The target is Na(+)-translocating NADH-quinone reductase subunit B from Gammaproteobacteria.

Target sequence: MTIKELKKTFKQSQIPVQLLSQEGDIYLCQVDGKHLLRNNDASPAIFHSIGEAKETLGHHIAPHLQLVYSEAYDEMFHPEDKNQ

Starting minibinder sequence: QRRFKKFSKKTQKKIEKKLKEIFKKNGVSKRMQNYMLFFLKEIVGGDDGDDDDDNDAEIEDVIDYILDYYEKIKKQIQ

Co-folded model of the target and the binder:
């Protein structure tokens, strides 16, 4: 899913947008648990700060970002409810 | 976006296993491995497909695509 597609989709439905902390001081983005966020040229959308992500995604999406600081903790939390 | 067919559950697990081995061999973190396996599910996952069109060339194309995508991310990591 590209940033352009996400902005269009988000106007129609407030889907979950997860900002994923990764090593090397970068953030990656996952949309609706189904899609990786890409730049409009289909390259990886990579943010070097939460602020950069908010600026790029815009004021409609920025307040709804779900921040995930650890994939290990997120995985432990997820299997409890979302897989059932 | 990316046009890969739906692979069978068996084939998805085979690709996943191959990718995990490659990532472990290259010292890739668990967080990054989980992200790249999610990428696999996005491009070939969803509903189960049949094995009819699953062949080694298509499997290798998927692996190469995922590894190329990882290399683009790795370039941004210092």
């Amino acid at each position: 899913m590209t940033i352009k597609e996400l902005k269009k989709t988000f106007k129609q439905s407030q889907i979950p947008v997860q900002l994923l902390s990764q090593e090397g001081d970068i953030y990656l983005c996952q949309v609706d648990g189904k899609h990786l966020l890409r730049n409009n040229d289909a390259s990886p959308a990579i943010f070097h700060s939460i602020g950069e992500a908010k600026e790029t995604l815009g004021h409609h999406i920025a307040p709804h970002l779900q921040l995930v600081y650890s994939e290990a903790y997120d995985e432990m939390f997820h299997p409890e409810d979302k897989n059932q | 976006q990316r046009r890969f067919k739906k692979f069978s559950k068996k084939t998805q697990k085979k690709i996943e296993k191959k990718l995990k081995e490659i990532f472990k061999k290259n010292g890739v973190s668990k967080r990054m491995q989980n992200y790249m396996l999610f990428f696999l599910k996005e491009i070939v996952g969803g509903d189960d497909g049949d094995d009819d069109d699953d062949n080694d060339a298509e499997i290798e194309d998927v692996i190469d695509y995922i590894l190329d995508y990882y290399e683009k991310i790795k370039k941004q990591i210092q």

All structures, and the effects of every substitution, are inferred by computation rather than measured.

## Design 1

The R2Y/R31M/F38S variant's predicted grip on the target is about the same as before, so the starting sequence remains the baseline. In binder helix 2, M31 packs against target L20, Y69 and S70, whereas S38 trades phenylalanine's broad packing for a hydrogen bond to target Q30. Loop residue Y2 only grazes target R38. Gains and losses may cancel.

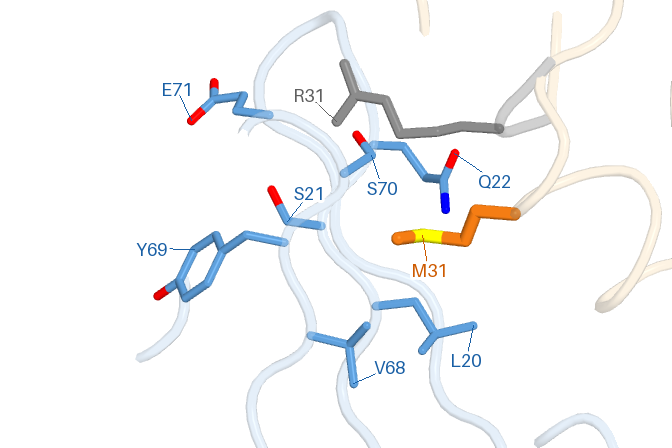
R31M, with the old side chain in gray, the new in orange, and target residues including L20, Y69 and S70 in blue. Throughout, dashed lines are the polar contacts of just the one model drawn; the text goes by what most predictions agree on, which may be fewer bonds.

## Design 2

After F38M, E42P and I73V, the binder is predicted to hold the target far more loosely than the baseline does. No reliable pose emerges. Proline may distort helix 2 while removing E42's hydrogen bonds to target H35 and L36, but its effect is not isolated.

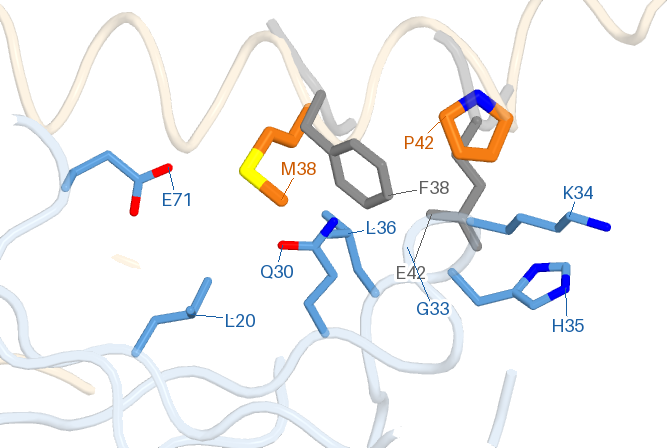
F38M and E42P, overlaid on the earlier pose, with target Q30, H35 and L36.

## Design 3

Placed in the baseline, F38L shifts predicted binding favorably and is carried forward. Leucine keeps contact with target Q30, K34 and L36 while giving up G33 and H35. Binder Y35 gains a hydrogen bond to the target C29 backbone, and binder Y69 reaches target L36. A smaller hydrophobic side chain may let both helices settle better.

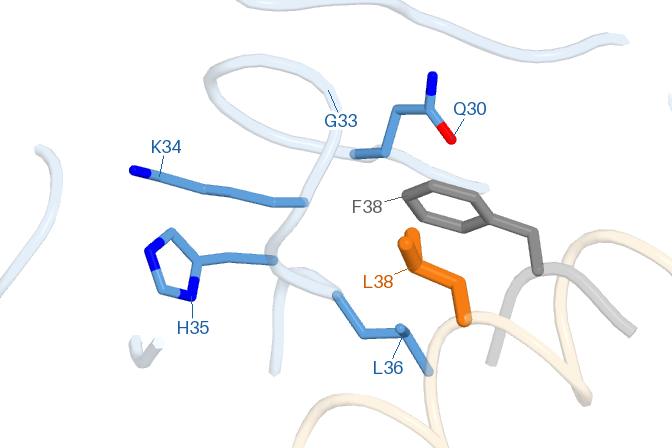
F38L beside target Q30, G33, K34, H35 and L36.

## Design 4

Per the model, K72Q probably leaves recognition of the target intact, and the baseline is unchanged. Lysine and glutamine both rest against target P44 from helix 3, suggesting that this contact needs no positive charge.

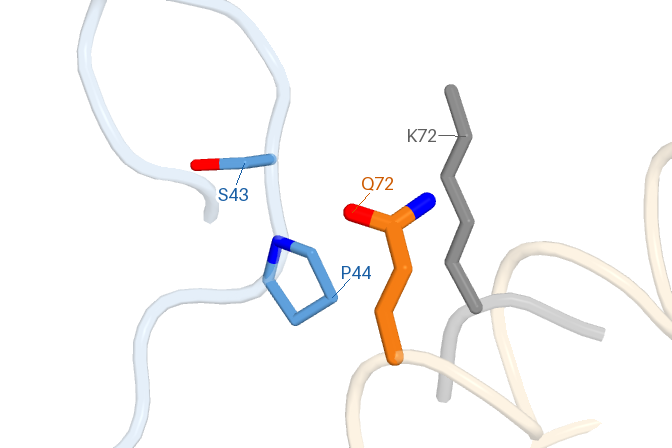
K72Q beside target S43 and P44.

## Design 5

One would expect the Y69H variant to bind more weakly than the baseline. This helix 3 tyrosine spans target L36, R38 and P44, but histidine retains only P44. Binder M32, Y35 and L38 also lose contacts, although Y65 gains a hydrogen bond to target R38. The smaller, more polar ring probably covers this surface less well.

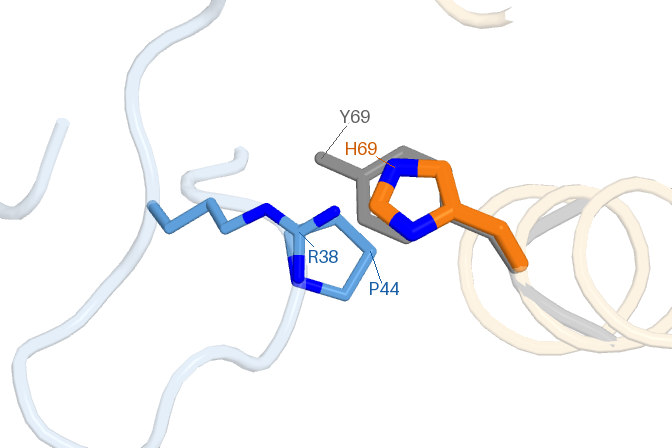
Y69H with target R38 and P44, the old binder overlaid on the new pose.

## Design 6

The Q1F/F39V/E42W variant's modelled grip is far looser than before, and it cannot be placed reliably. In the baseline, all three binder residues engage target R38: Q1 by a hydrogen bond, F39 by packing and E42 by a salt bridge. Depriving that arginine of polar partners is one plausible cause.

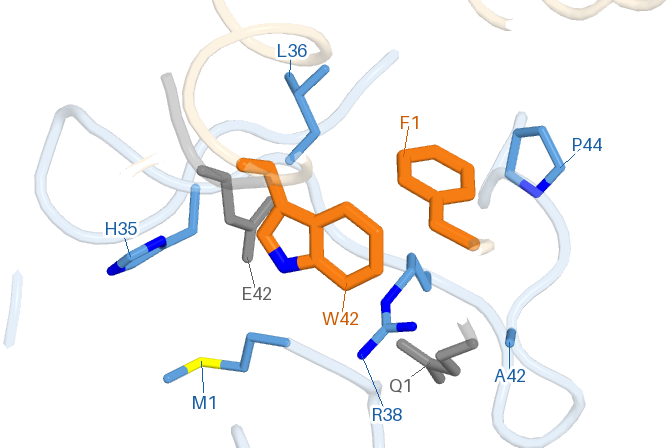
E42W and Q1F with target residues including H35, L36 and R38.

## Design 7

After R2Y, R31M and L38K, the binder is expected to hold on more loosely than the baseline does. Y2 makes no lasting contact, and M31 exchanges hydrogen bonds to target S21 and S70 for wider packing. K38 hydrogen-bonds to target Q30 and G33, but binder S29 and Y35 lose contacts. The new bonds apparently fail to offset the losses.

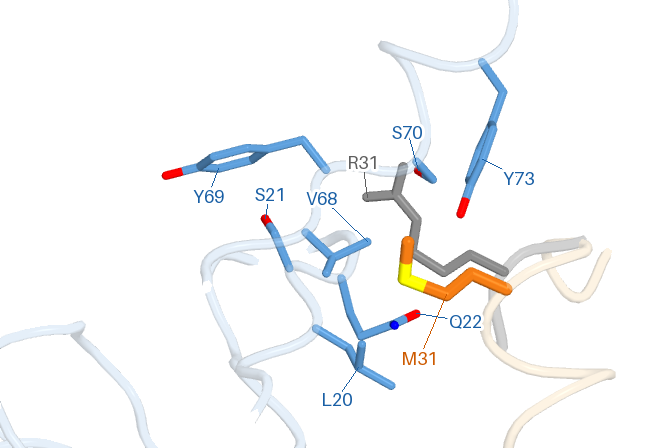
R31M with target residues including L20, S70 and Y73.

## Design 8

Introducing I73S into the baseline causes a large unfavorable shift in computed binding, leaving no dependable pose. From helix 3, isoleucine contacts a nonpolar patch formed by target L28, P44 and I46. Serine is probably too small and polar to replace it.

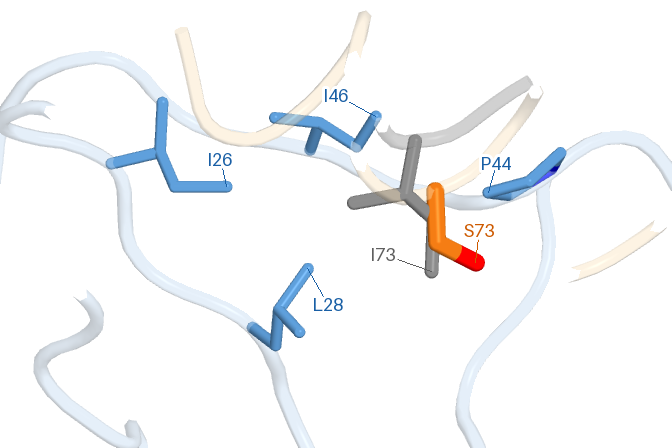
I73S, overlaid on the earlier pose, with target I26, L28, P44 and I46.

## Design 9

Per the model, R31M with I77M probably enhances recognition, and both enter the baseline. M31 replaces arginine's hydrogen bonds with packing against target L20, V68, Y69 and S70. In the binder's terminal loop, M77 keeps target I26 and adds E23 and G24. Flexible nonpolar chains at both sites may outweigh contacts lost by binder Y35, E42 and Y69, though neither substitution is tested alone.

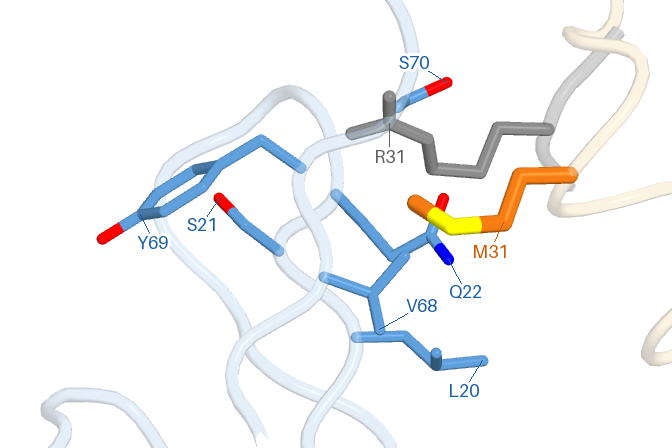
R31M with target residues including L20, V68, Y69 and S70.

## Design 10

One would expect the M32H/L38F/K72G variant to bind far more weakly than the baseline. It has no trustworthy pose. Histidine brings polarity where binder M32 meets target Q22 and L28, F38 reverses design 3, and glycine removes the side chain touching target P44. Any of these could contribute.

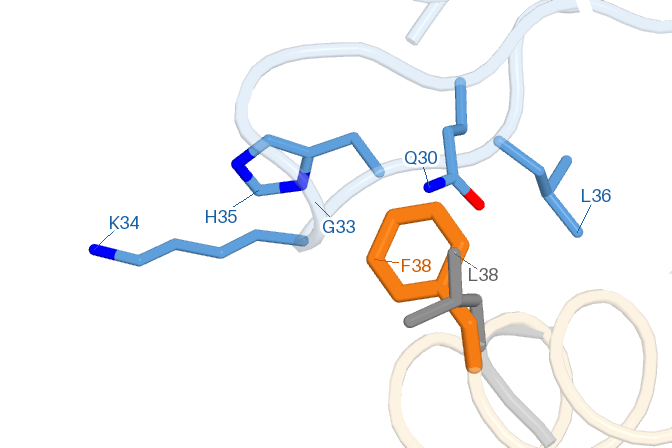
L38F, overlaid on the earlier pose, with target Q30, K34 and L36.

## Design 11

The I43Y/Y69S/M77Y variant's predicted grip is much looser than before. Binder position 43 still only brushes target R38, while Y77 gains a hydrogen bond to target Q22 but loses G24. Binder S69 and K72 both lose target P44. Together with design 5, this suggests that position 69 needs a large side chain, although the other substitutions may share responsibility.

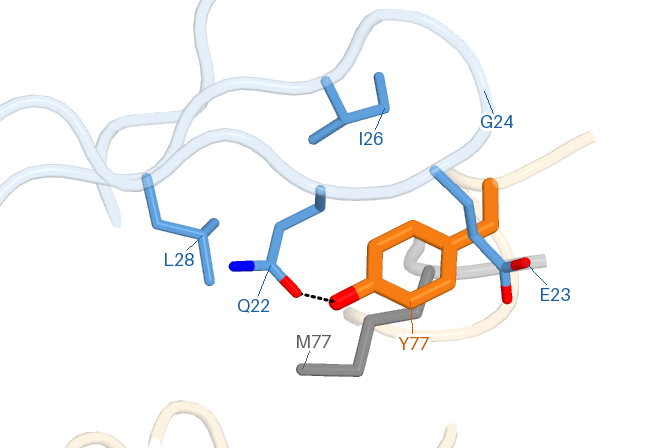
M77Y with target residues including Q22, E23 and I26.

## Design 12

After Y35M and L38F, the modelled binder holds on far more loosely than the baseline does. In helix 2, M35 keeps target L28 and L36 and adds L20, whereas F38 loses Q30, G33 and L36, retaining only K34. Poorer fit at position 38 may matter, as may the loss of the tyrosine ring.

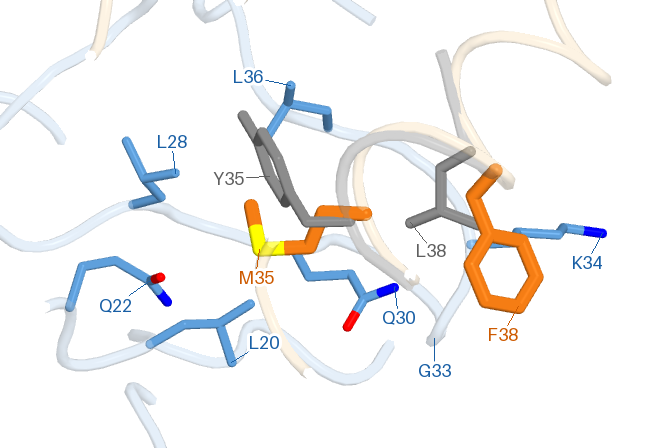
Y35M and L38F with target residues including L20, L28, K34 and L36.

## Design 13

Placed together in the baseline, Q1S, F39L and D52E shift predicted binding favorably, and all are retained. L39 keeps target L36 but releases R38, which gains a hydrogen bond with binder Y65. Binder E42 also bonds to the target M1 backbone. S1 gives up target A42, and neither it nor loop residue E52 makes a stable contact. Leucine may leave room for the new polar interactions, but its contribution is not isolated.

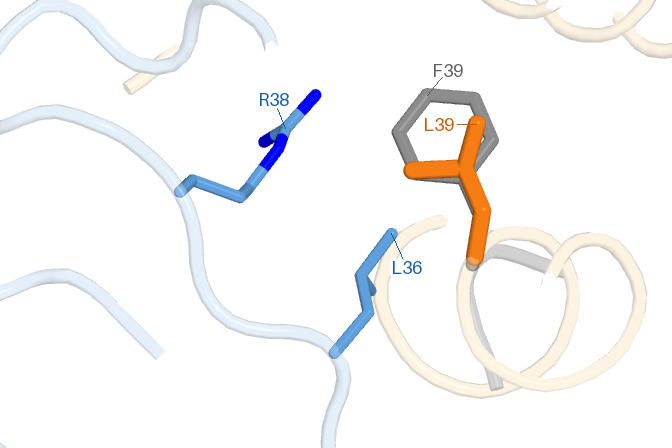
F39L beside target L36 and R38.

## Design 14

One would expect the L38K/Q76S variant to bind much more weakly than the baseline. S76 still contacts target I46, but K38 only skims the Q30, K34 and L36 surface that leucine covers. The pose shifts, and binder E42 and Y69 lose contacts. As in design 7, a positive charge near target K34 may be unfavorable.

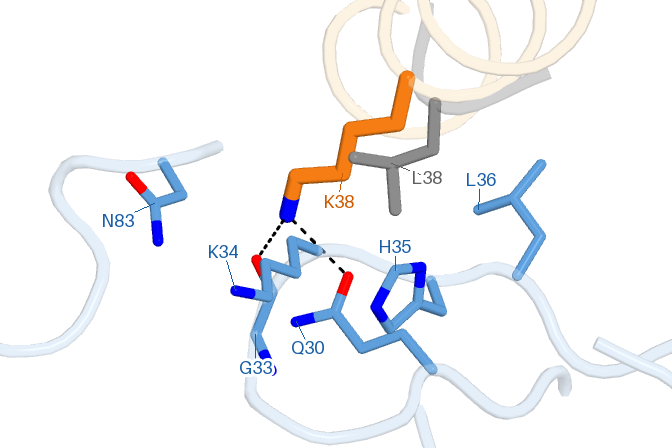
L38K with target residues including Q30, G33, K34 and L36.

## Design 15

The S1I/I73M variant's computed grip is far looser than before. M73 touches the same target residues as isoleucine, so its contacts do not explain the drop. I1 now lies against target R38, while the hydrogen bonds gained in design 13 disappear. Crowding at that arginine or altered shape at binder position 73 could be responsible.

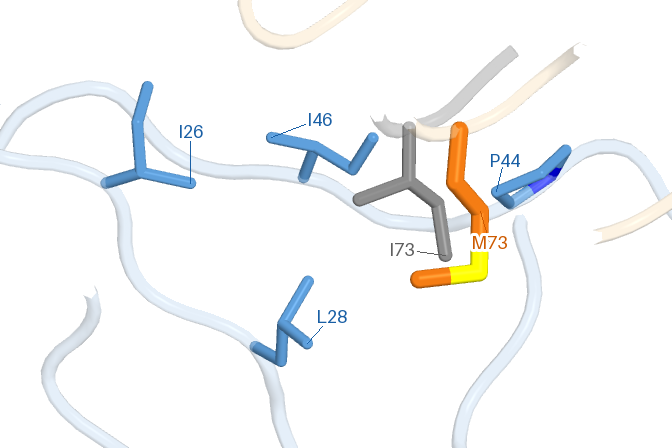
I73M beside target I26, L28, P44 and I46.

## Design 16

After L38P, the binder is predicted to hold on far more loosely than the baseline does. It adopts a different pose, with P38 against target P44 instead of Q30, K34 and L36. Proline cannot donate a backbone hydrogen bond and probably disrupts helix 2.

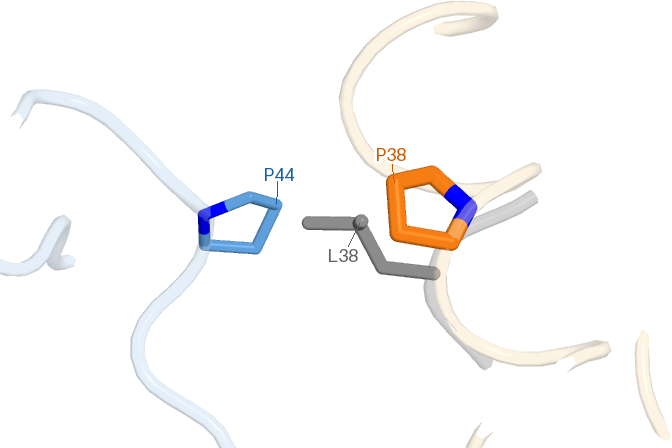
L38P with target P44, the old binder overlaid on the new pose.

## Final design and target preferences

Design 13 is the best overall. It carries Q1S, R31M, F38L, F39L, D52E and I77M, has a confidently modelled interface, and is predicted to bind far better than the starting minibinder.

Final sequence: SRRFKKFSKKTQKKIEKKLKEIFKKNGVSKMMQNYMLLLLKEIVGGDDGDDEDDNDAEIEDVIDYILDYYEKIKKQMQ

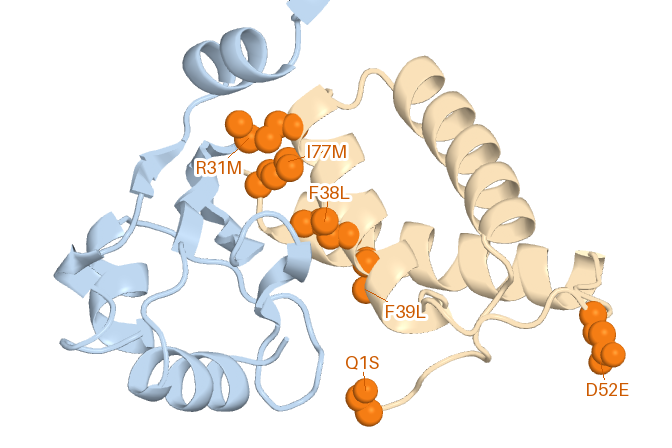
The final complex, with the target in pale blue, the binder in pale orange and side chains that differ from the start as orange spheres.

The predictions favor two helices presenting a largely hydrophobic face to target L20, L28, L36, P44 and I46. Single substitutions give the clearest guidance: leucine over phenylalanine at binder position 38, tyrosine over histidine at 69, and isoleucine over serine at 73. Position 72 accepts lysine or glutamine.

Methionines at binder positions 31 and 77 and leucine at 39 are favored only as parts of combinations, alongside the retained M32 and Y35. Polar contacts complete the modelled interface: binder E42 forms a salt bridge and Y65 a hydrogen bond with target R38, while binder N34 hydrogen-bonds to target Y73.

The predictions argue against proline in helix 2 and against smaller polar residues at binder positions 69 and 73. Less directly, they disfavor lysine at binder position 38 and substitutions that strip target R38 of its polar partners.